Reading a nanobody interface with a Bacillus cereus group protein

The nanobody covers a largely helical surface on its target, a group-specific protein from the Bacillus cereus group. Aromatic and aliphatic side chains lie there among polar loop residues and the positive charges of lysine and arginine. All structures and outcomes described here are computed predictions, and none comes from an experiment.

Target sequence: MKQVKHNDFYFGKVKWNEMFEDELDLVNALKLIEIDKFKKNCNGYEFIEGFQKTLMRKGELSKPQMTQLKRLAKQVYKYHNNL

Starting nanobody: QVQLQESGGGLVQAGGSLRLSCAASGGMSLLETVAWFRQAPGKAREFAAGIRLSDGSTDYEDSVKGRFTISRDNAKNTMYLQMNSLKPEDTAVYYCAAGIFDFEEIPPGEEDYNYWGKGTQVTVSS

Residues are numbered sequentially along each chain, without an antibody numbering scheme. Every mutation is in the binder, whose binding loops are CDR1, CDR2 and CDR3. Each candidate is built on and compared with the baseline, the best design so far.

Q: What do I100V and F101Y, neighbours in CDR3, do to the starting design?

A: They are predicted to impair binding severely. Binder I100 rests against target N43, F47 and L72, and binder F101 against target F47, Q68, R71 and L72. The candidate has no reliable bound structure. Shortening one side chain and adding a hydroxyl to the other may spoil a close, largely hydrophobic fit.

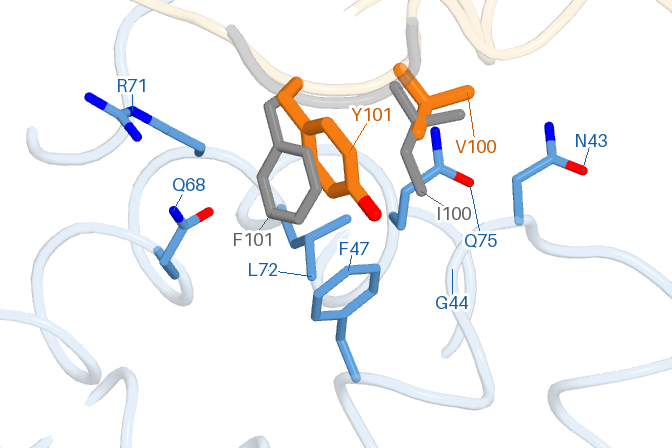
I100V and F101Y, with old side chains in gray, new ones in orange and target residues, including F47, R71 and L72, in blue. Throughout, dashed lines are the polar contacts of just the one model drawn; only those that persist from model to model count as bonds in the text.

Q: How do L30Y in CDR1 and F103Y in CDR3 fare?

A: This candidate scores below the baseline. Binder Y30 keeps leucine's packing with target Y10 and K78 and its backbone hydrogen bond to Q75, but loses packing with F9, K74 and Q75. Position 103 touches target R71 either way, so the cost may lie in the ring's poorer fit at 30.

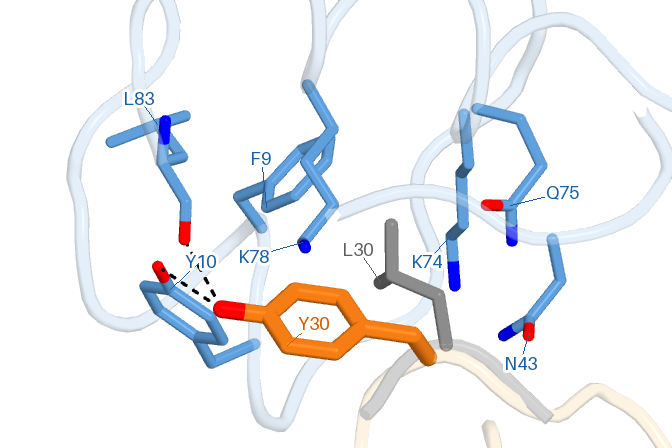
L30Y beside target F9, Y10, K74, Q75 and K78.

Q: What follows from R52E in CDR2 with N114Q in CDR3?

A: The pair is predicted to improve binding, and both mutations enter the baseline. Binder R52 puts a positive charge near target K13. Glutamate hardly reaches that lysine but presumably relieves the repulsion. The longer Q114 lies against target F47, which asparagine only grazes, while binder I100 loses its contact with that ring. Either mutation could account for the gain.

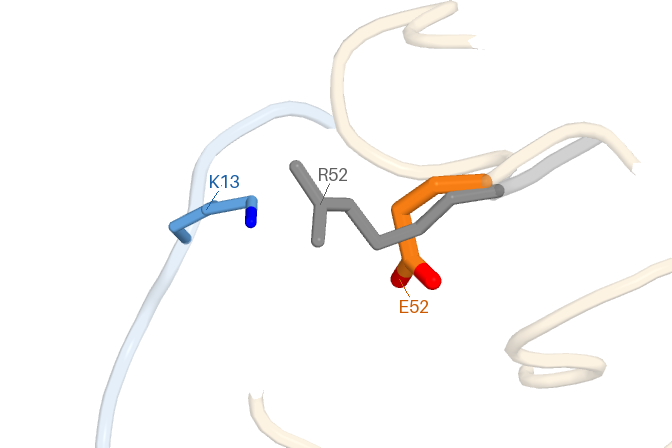
R52E beside target K13.

Q: What about S54L in CDR2 and Y115R in CDR3?

A: They are expected to hurt badly. In the baseline, binder S54 only brushes target F11, G12 and K13, and binder Y115 only brushes target N43 and G44. The candidate cannot be placed confidently on the target, and such light contacts do not explain so large a loss.

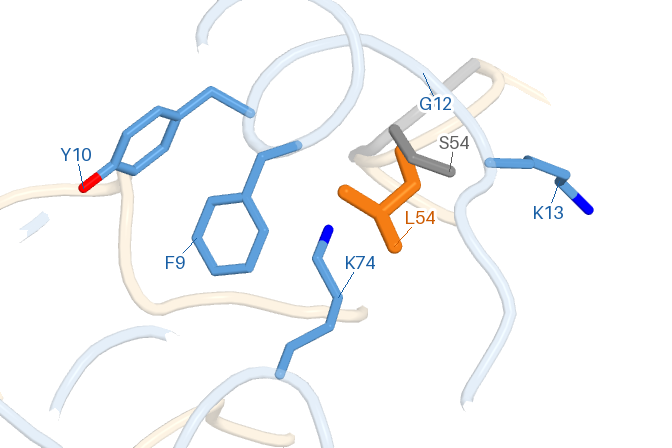
S54L laid onto the earlier design's pose, near target Y10, G12 and K13.

Q: How does S54T in CDR2 do alongside F101Y in CDR3?

A: The combination scores far below the baseline and yields no trustworthy complex. Binder S54 is peripheral, whereas F101 sits among target F47, Q68, R71 and L72. F101Y recurs in poor candidates, suggesting that this site has no place for a hydroxyl, although the mutation is never tested alone.

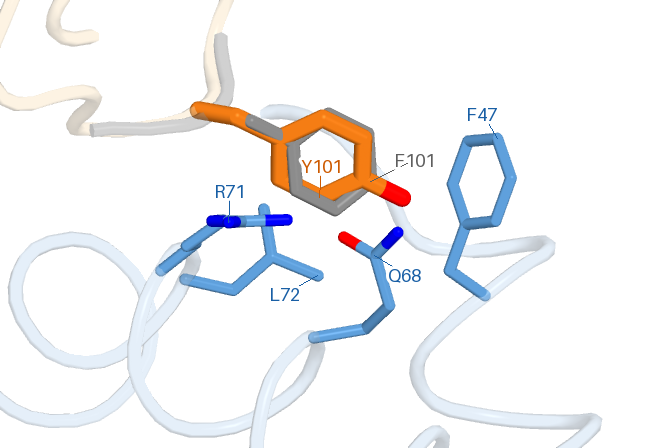
F101Y among target F47, Q68, R71 and L72.

Q: What is the effect of S29G in CDR1 and F103M in CDR3?

A: They are predicted to be beneficial, and both are carried forward. Binder G29 keeps the backbone hydrogen bond to target N43, and M103 still leans on target R71.

The differences appear nearby. Binder M28 and L30 gain backbone hydrogen bonds to target K78 and N43 respectively, and I100 regains target F47, while L30 gives up packing with target F9, Q75 and K78. Glycine's backbone freedom or methionine's flexibility may let the loops settle differently.

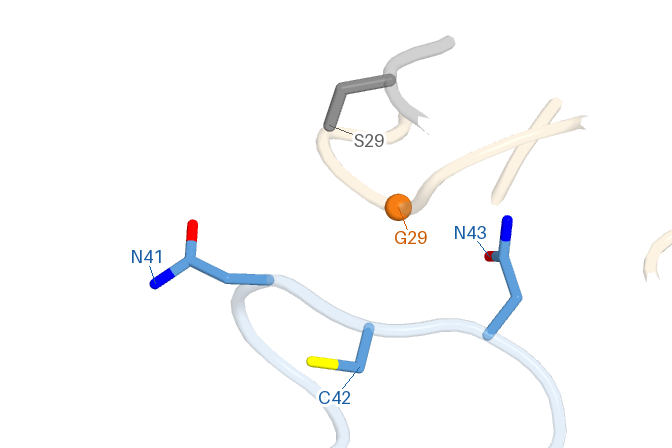
S29G near target N41, C42 and N43, with the old binder laid onto the new pose.

Q: What happens with I100R and D102I, both in CDR3?

A: Binding is predicted to be greatly impaired, and no dependable pose emerges. In the baseline, binder I100 touches target N43, F47 and L72. Binder D102 forms a salt bridge with target K15 and meets target R71 through packing and a hydrogen bond between backbones. Adding charge at a hydrophobic patch and removing it from an ion pair could both be costly.

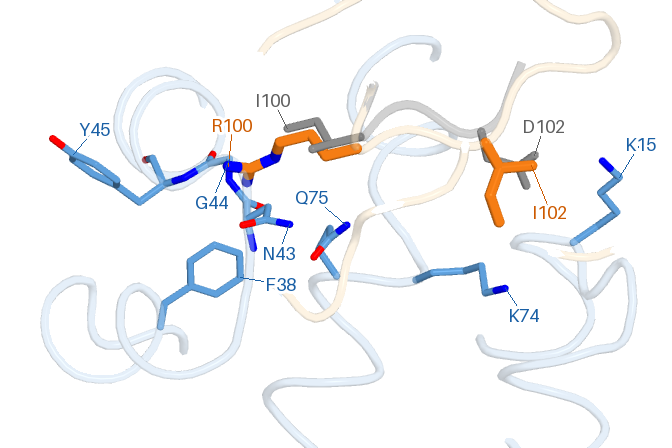
I100R and D102I laid onto the earlier design's pose, near target K15, N43, Y45 and K74.

Q: How does the design respond to L30T in CDR1 and I100T in CDR3?

A: It scores far below the baseline, with its placement uncertain. Binder L30 normally lies against target Y10 and K74, and I100 against target N43, F47 and L72. Threonine is smaller and more polar than either, so it probably replaces their nonpolar surface poorly.

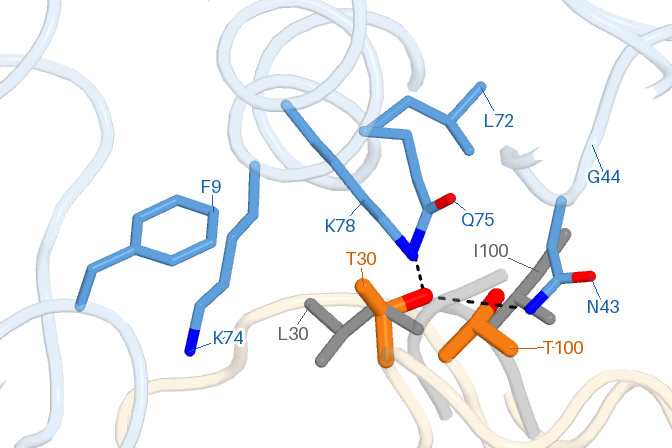
L30T and I100T with target F9, N43, L72, K74 and Q75.

Q: What comes of D102L with M103F, which restores the original phenylalanine in CDR3?

A: The pair is predicted to be strongly deleterious. Binder L102 keeps the backbone bond to target R71 and shifts its packing to target K74, but cannot form the K15 salt bridge. F103 makes no lasting contact, whereas methionine touches target R71.

Elsewhere, binder G29 and L30 lose their bonds to target N43, and D55 its packing with target K13. A new salt bridge from binder E32 to target K74 and contact between L30 and target F9 apparently do not compensate.

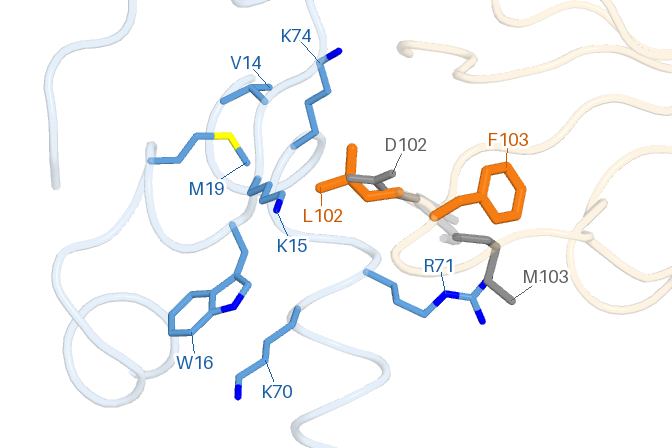
D102L and M103F near target K15, R71 and K74.

Q: Where do L30I in CDR1 and D55F in CDR2 leave the design?

A: They are expected to hurt substantially, leaving no credible bound arrangement. Binder D55 lies against target K13 and pairs with its charge, which phenylalanine cannot do. Isoleucine branches closer to the backbone than leucine and may also fit less well against target Y10 and K74.

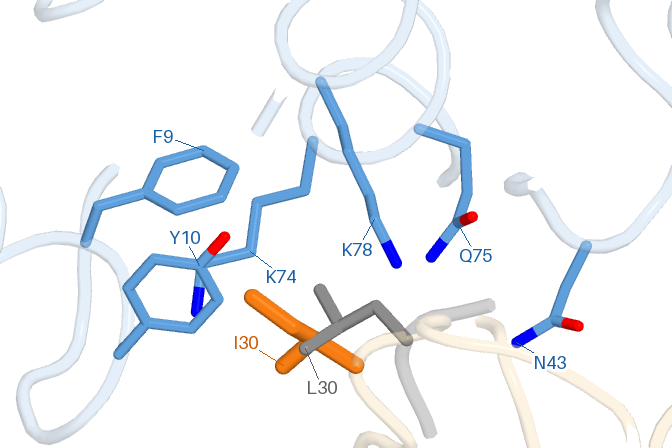
L30I beside target Y10, N43, K74 and Q75.

Q: And L30F in CDR1 with D102G in CDR3?

A: This candidate scores far below the baseline, and its contacts cannot be assigned reliably. Glycine removes the carboxylate that pairs with target K15 and may loosen CDR3. Phenylalanine brings a rigid ring to where leucine meets target Y10 and K74. Either could contribute.

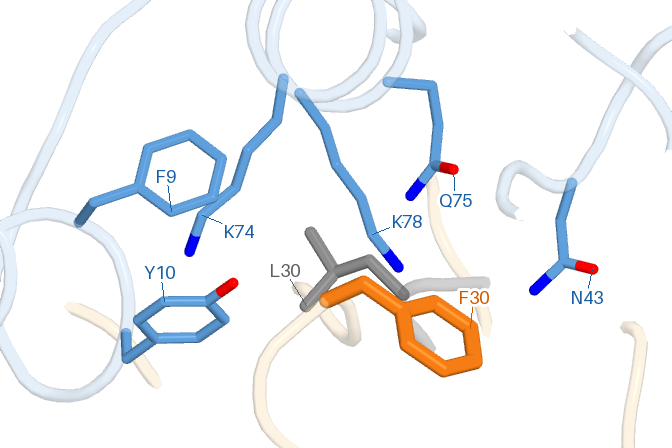
L30F with target F9, Y10, K74 and K78.

Q: What is predicted for L30T in CDR1 with D102E in CDR3?

A: The mutations are predicted to impair binding. Binder E102 preserves the salt bridge to target K15 and the contacts with R71. T30 hydrogen bonds to target N43 and Q75, but its packing moves from target Y10 and K74 to F9 and K78.

Although binder Q1 gains contacts, M28 and G29 lose their backbone bonds to the target, and I100 loses target F47. With the charge at 102 preserved, the rearranged CDR1 is a plausible cause.

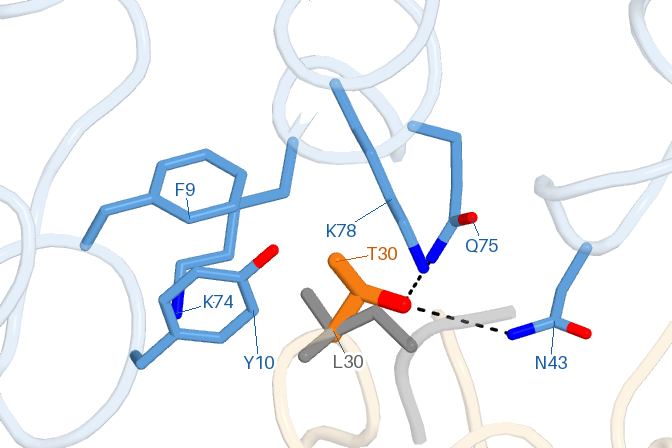
L30T near target F9, Y10, N43, Q75 and K78.

Q: How do the CDR3 mutations F101V and Q114F compare with the baseline?

A: They score far below it and give no convincing pose. Both original residues touch target F47, and binder F101 also reaches target Q68, R71 and L72. Valine probably cannot span that site, and a ring at 114 does not rescue the candidate.

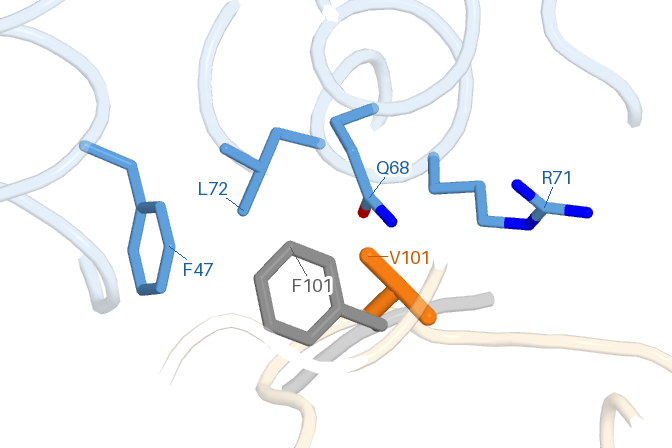
F101V among target F47, Q68, R71 and L72.

Q: What do L31H in CDR1 and I100L in CDR3 bring?

A: They are predicted to be highly deleterious, with the binding geometry unresolved. Binder L31 only skims target N43, while I100 is seated against target N43, F47 and L72. Leucine is similarly hydrophobic, so isoleucine's shape may matter, though the histidine could also be responsible.

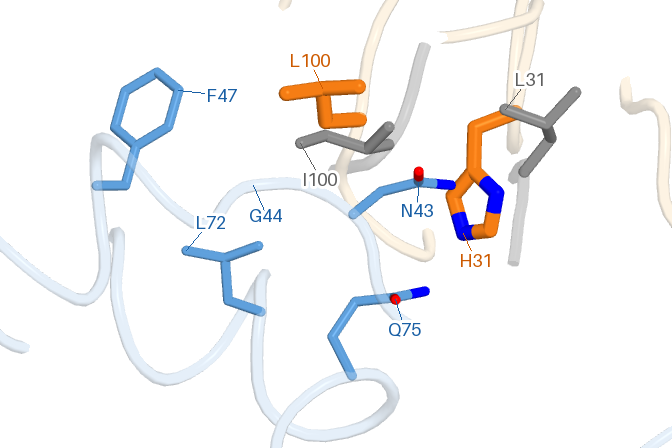
I100L and L31H with target N43, F47, L72 and Q75.

Q: What results from D102L and E104T in CDR3?

A: They are expected to hurt greatly. Binder L102 retains the contacts with target R71 and adds packing with target K74, but the K15 salt bridge disappears. Position 104 has no stable contact before or after, and binder Q1 gains packing with target Y45. The lost ion pair is the likeliest explanation, although removing E104 may also reduce attraction to this positive surface.

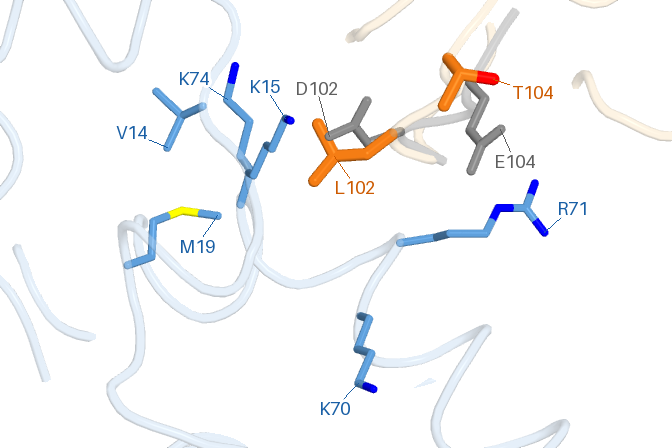
D102L and E104T near target K15, R71 and K74.

Q: How does L30A in CDR1 fare with D55S in CDR2?

A: The candidate is predicted to be deleterious. Binder A30 touches target F9 and K74 and keeps the Q75 bond, but loses Y10 and the N43 bond. S55 loses aspartate's hold on target K13. Binder G29 also lets go of target N43, and I100 of target F47. New hydrogen bonds from binder Q1 seem insufficient to offset this.

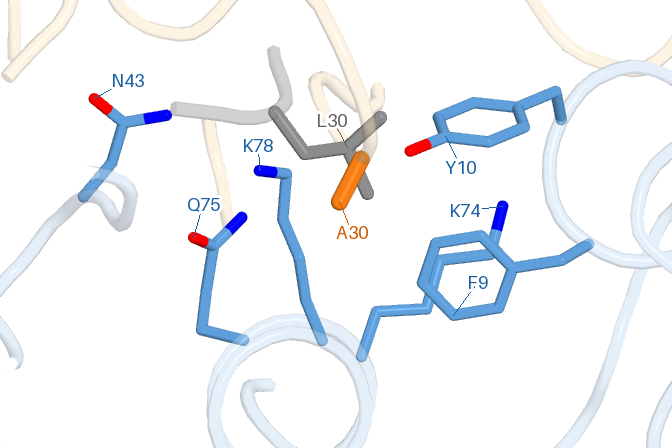
L30A beside target F9, Y10, K74 and Q75.

Q: What is the outcome of S54W in CDR2 and I100Q in CDR3?

A: A large impairment of binding is predicted, with no well-defined complex. Binder S54 sits at the fringe of target Y10 through K13, where tryptophan may be too bulky. Glutamine puts a polar amide where isoleucine meets target F47 and L72, plausibly disturbing that fit.

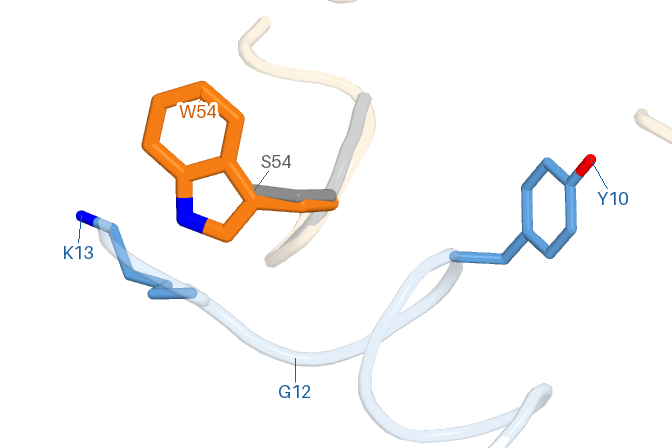
S54W laid onto the earlier design's pose, near target Y10, G12 and K13.

Q: What happens when CDR1 takes L30A and L31V?

A: The design scores below the baseline. Of leucine's contacts, binder A30 keeps only the backbone bond to target Q75, and V31 stays marginal, like L31. Binder M28 loses its bond to target K78 and I100 its contact with target F47, while Q1 gains contacts with target G44 and Y45. The smaller side chains probably leave CDR1 less well supported.

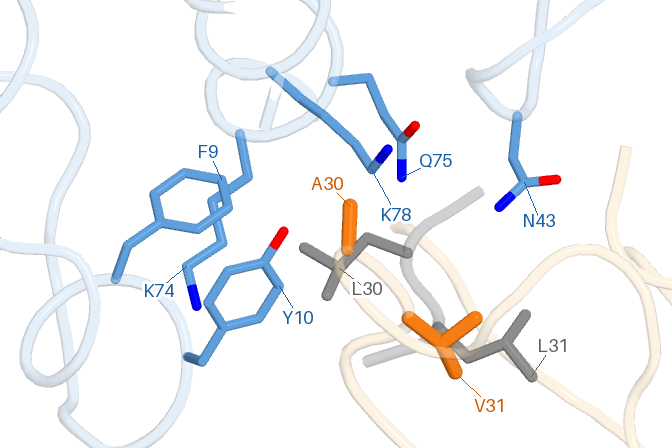
L30A and L31V with target Y10, N43, K74 and Q75.

The best design overall carries S29G, R52E, F103M and N114Q. It scores far above the starting nanobody, and its interface is predicted with confidence.

Final sequence: QVQLQESGGGLVQAGGSLRLSCAASGGMGLLETVAWFRQAPGKAREFAAGIELSDGSTDYEDSVKGRFTISRDNAKNTMYLQMNSLKPEDTAVYYCAAGIFDMEEIPPGEEDYQYWGKGTQVTVSS

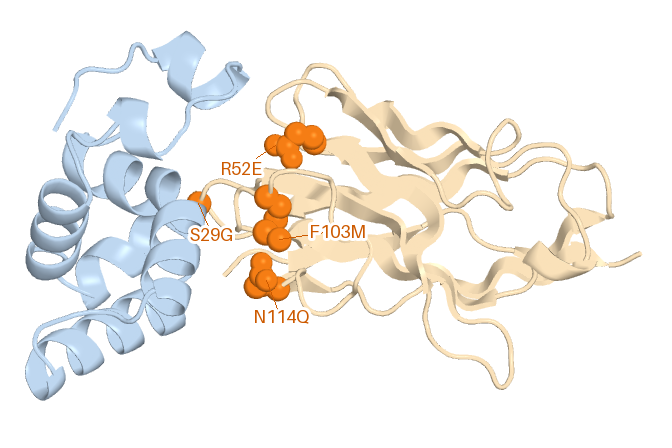
The whole final complex, with the target in pale blue, the binder in pale orange and side chains that differ from the start as orange spheres.

Because the mutations come in pairs, preferences at single positions are inferences. The predictions favor a hydrophobic centre in CDR3, with isoleucine at 100 and phenylalanine at 101 against target F47 and L72. Beside it they favor an acid at 102, as in the retained aspartate, to pair with target K15. Methionine at 103 suits target R71, and glutamine at 114 reaches target F47.

In CDR1, the predictions favor glycine at 29 and leucine at 30, with the loop's backbone bonding to target N43, Q75 and K78 and the leucine against target Y10 and K74. In CDR2, they favor aspartate at 55 and glutamate over arginine at 52, near target K13. Binder M28, K76 and Y115 add contacts with target N41, F11 and N43 respectively.

The predictions argue against reshaping positions 30, 100 or 101, even conservatively, against replacing the acids at 55 and 102 with neutral side chains, and against placing positive charge beside the target's lysines.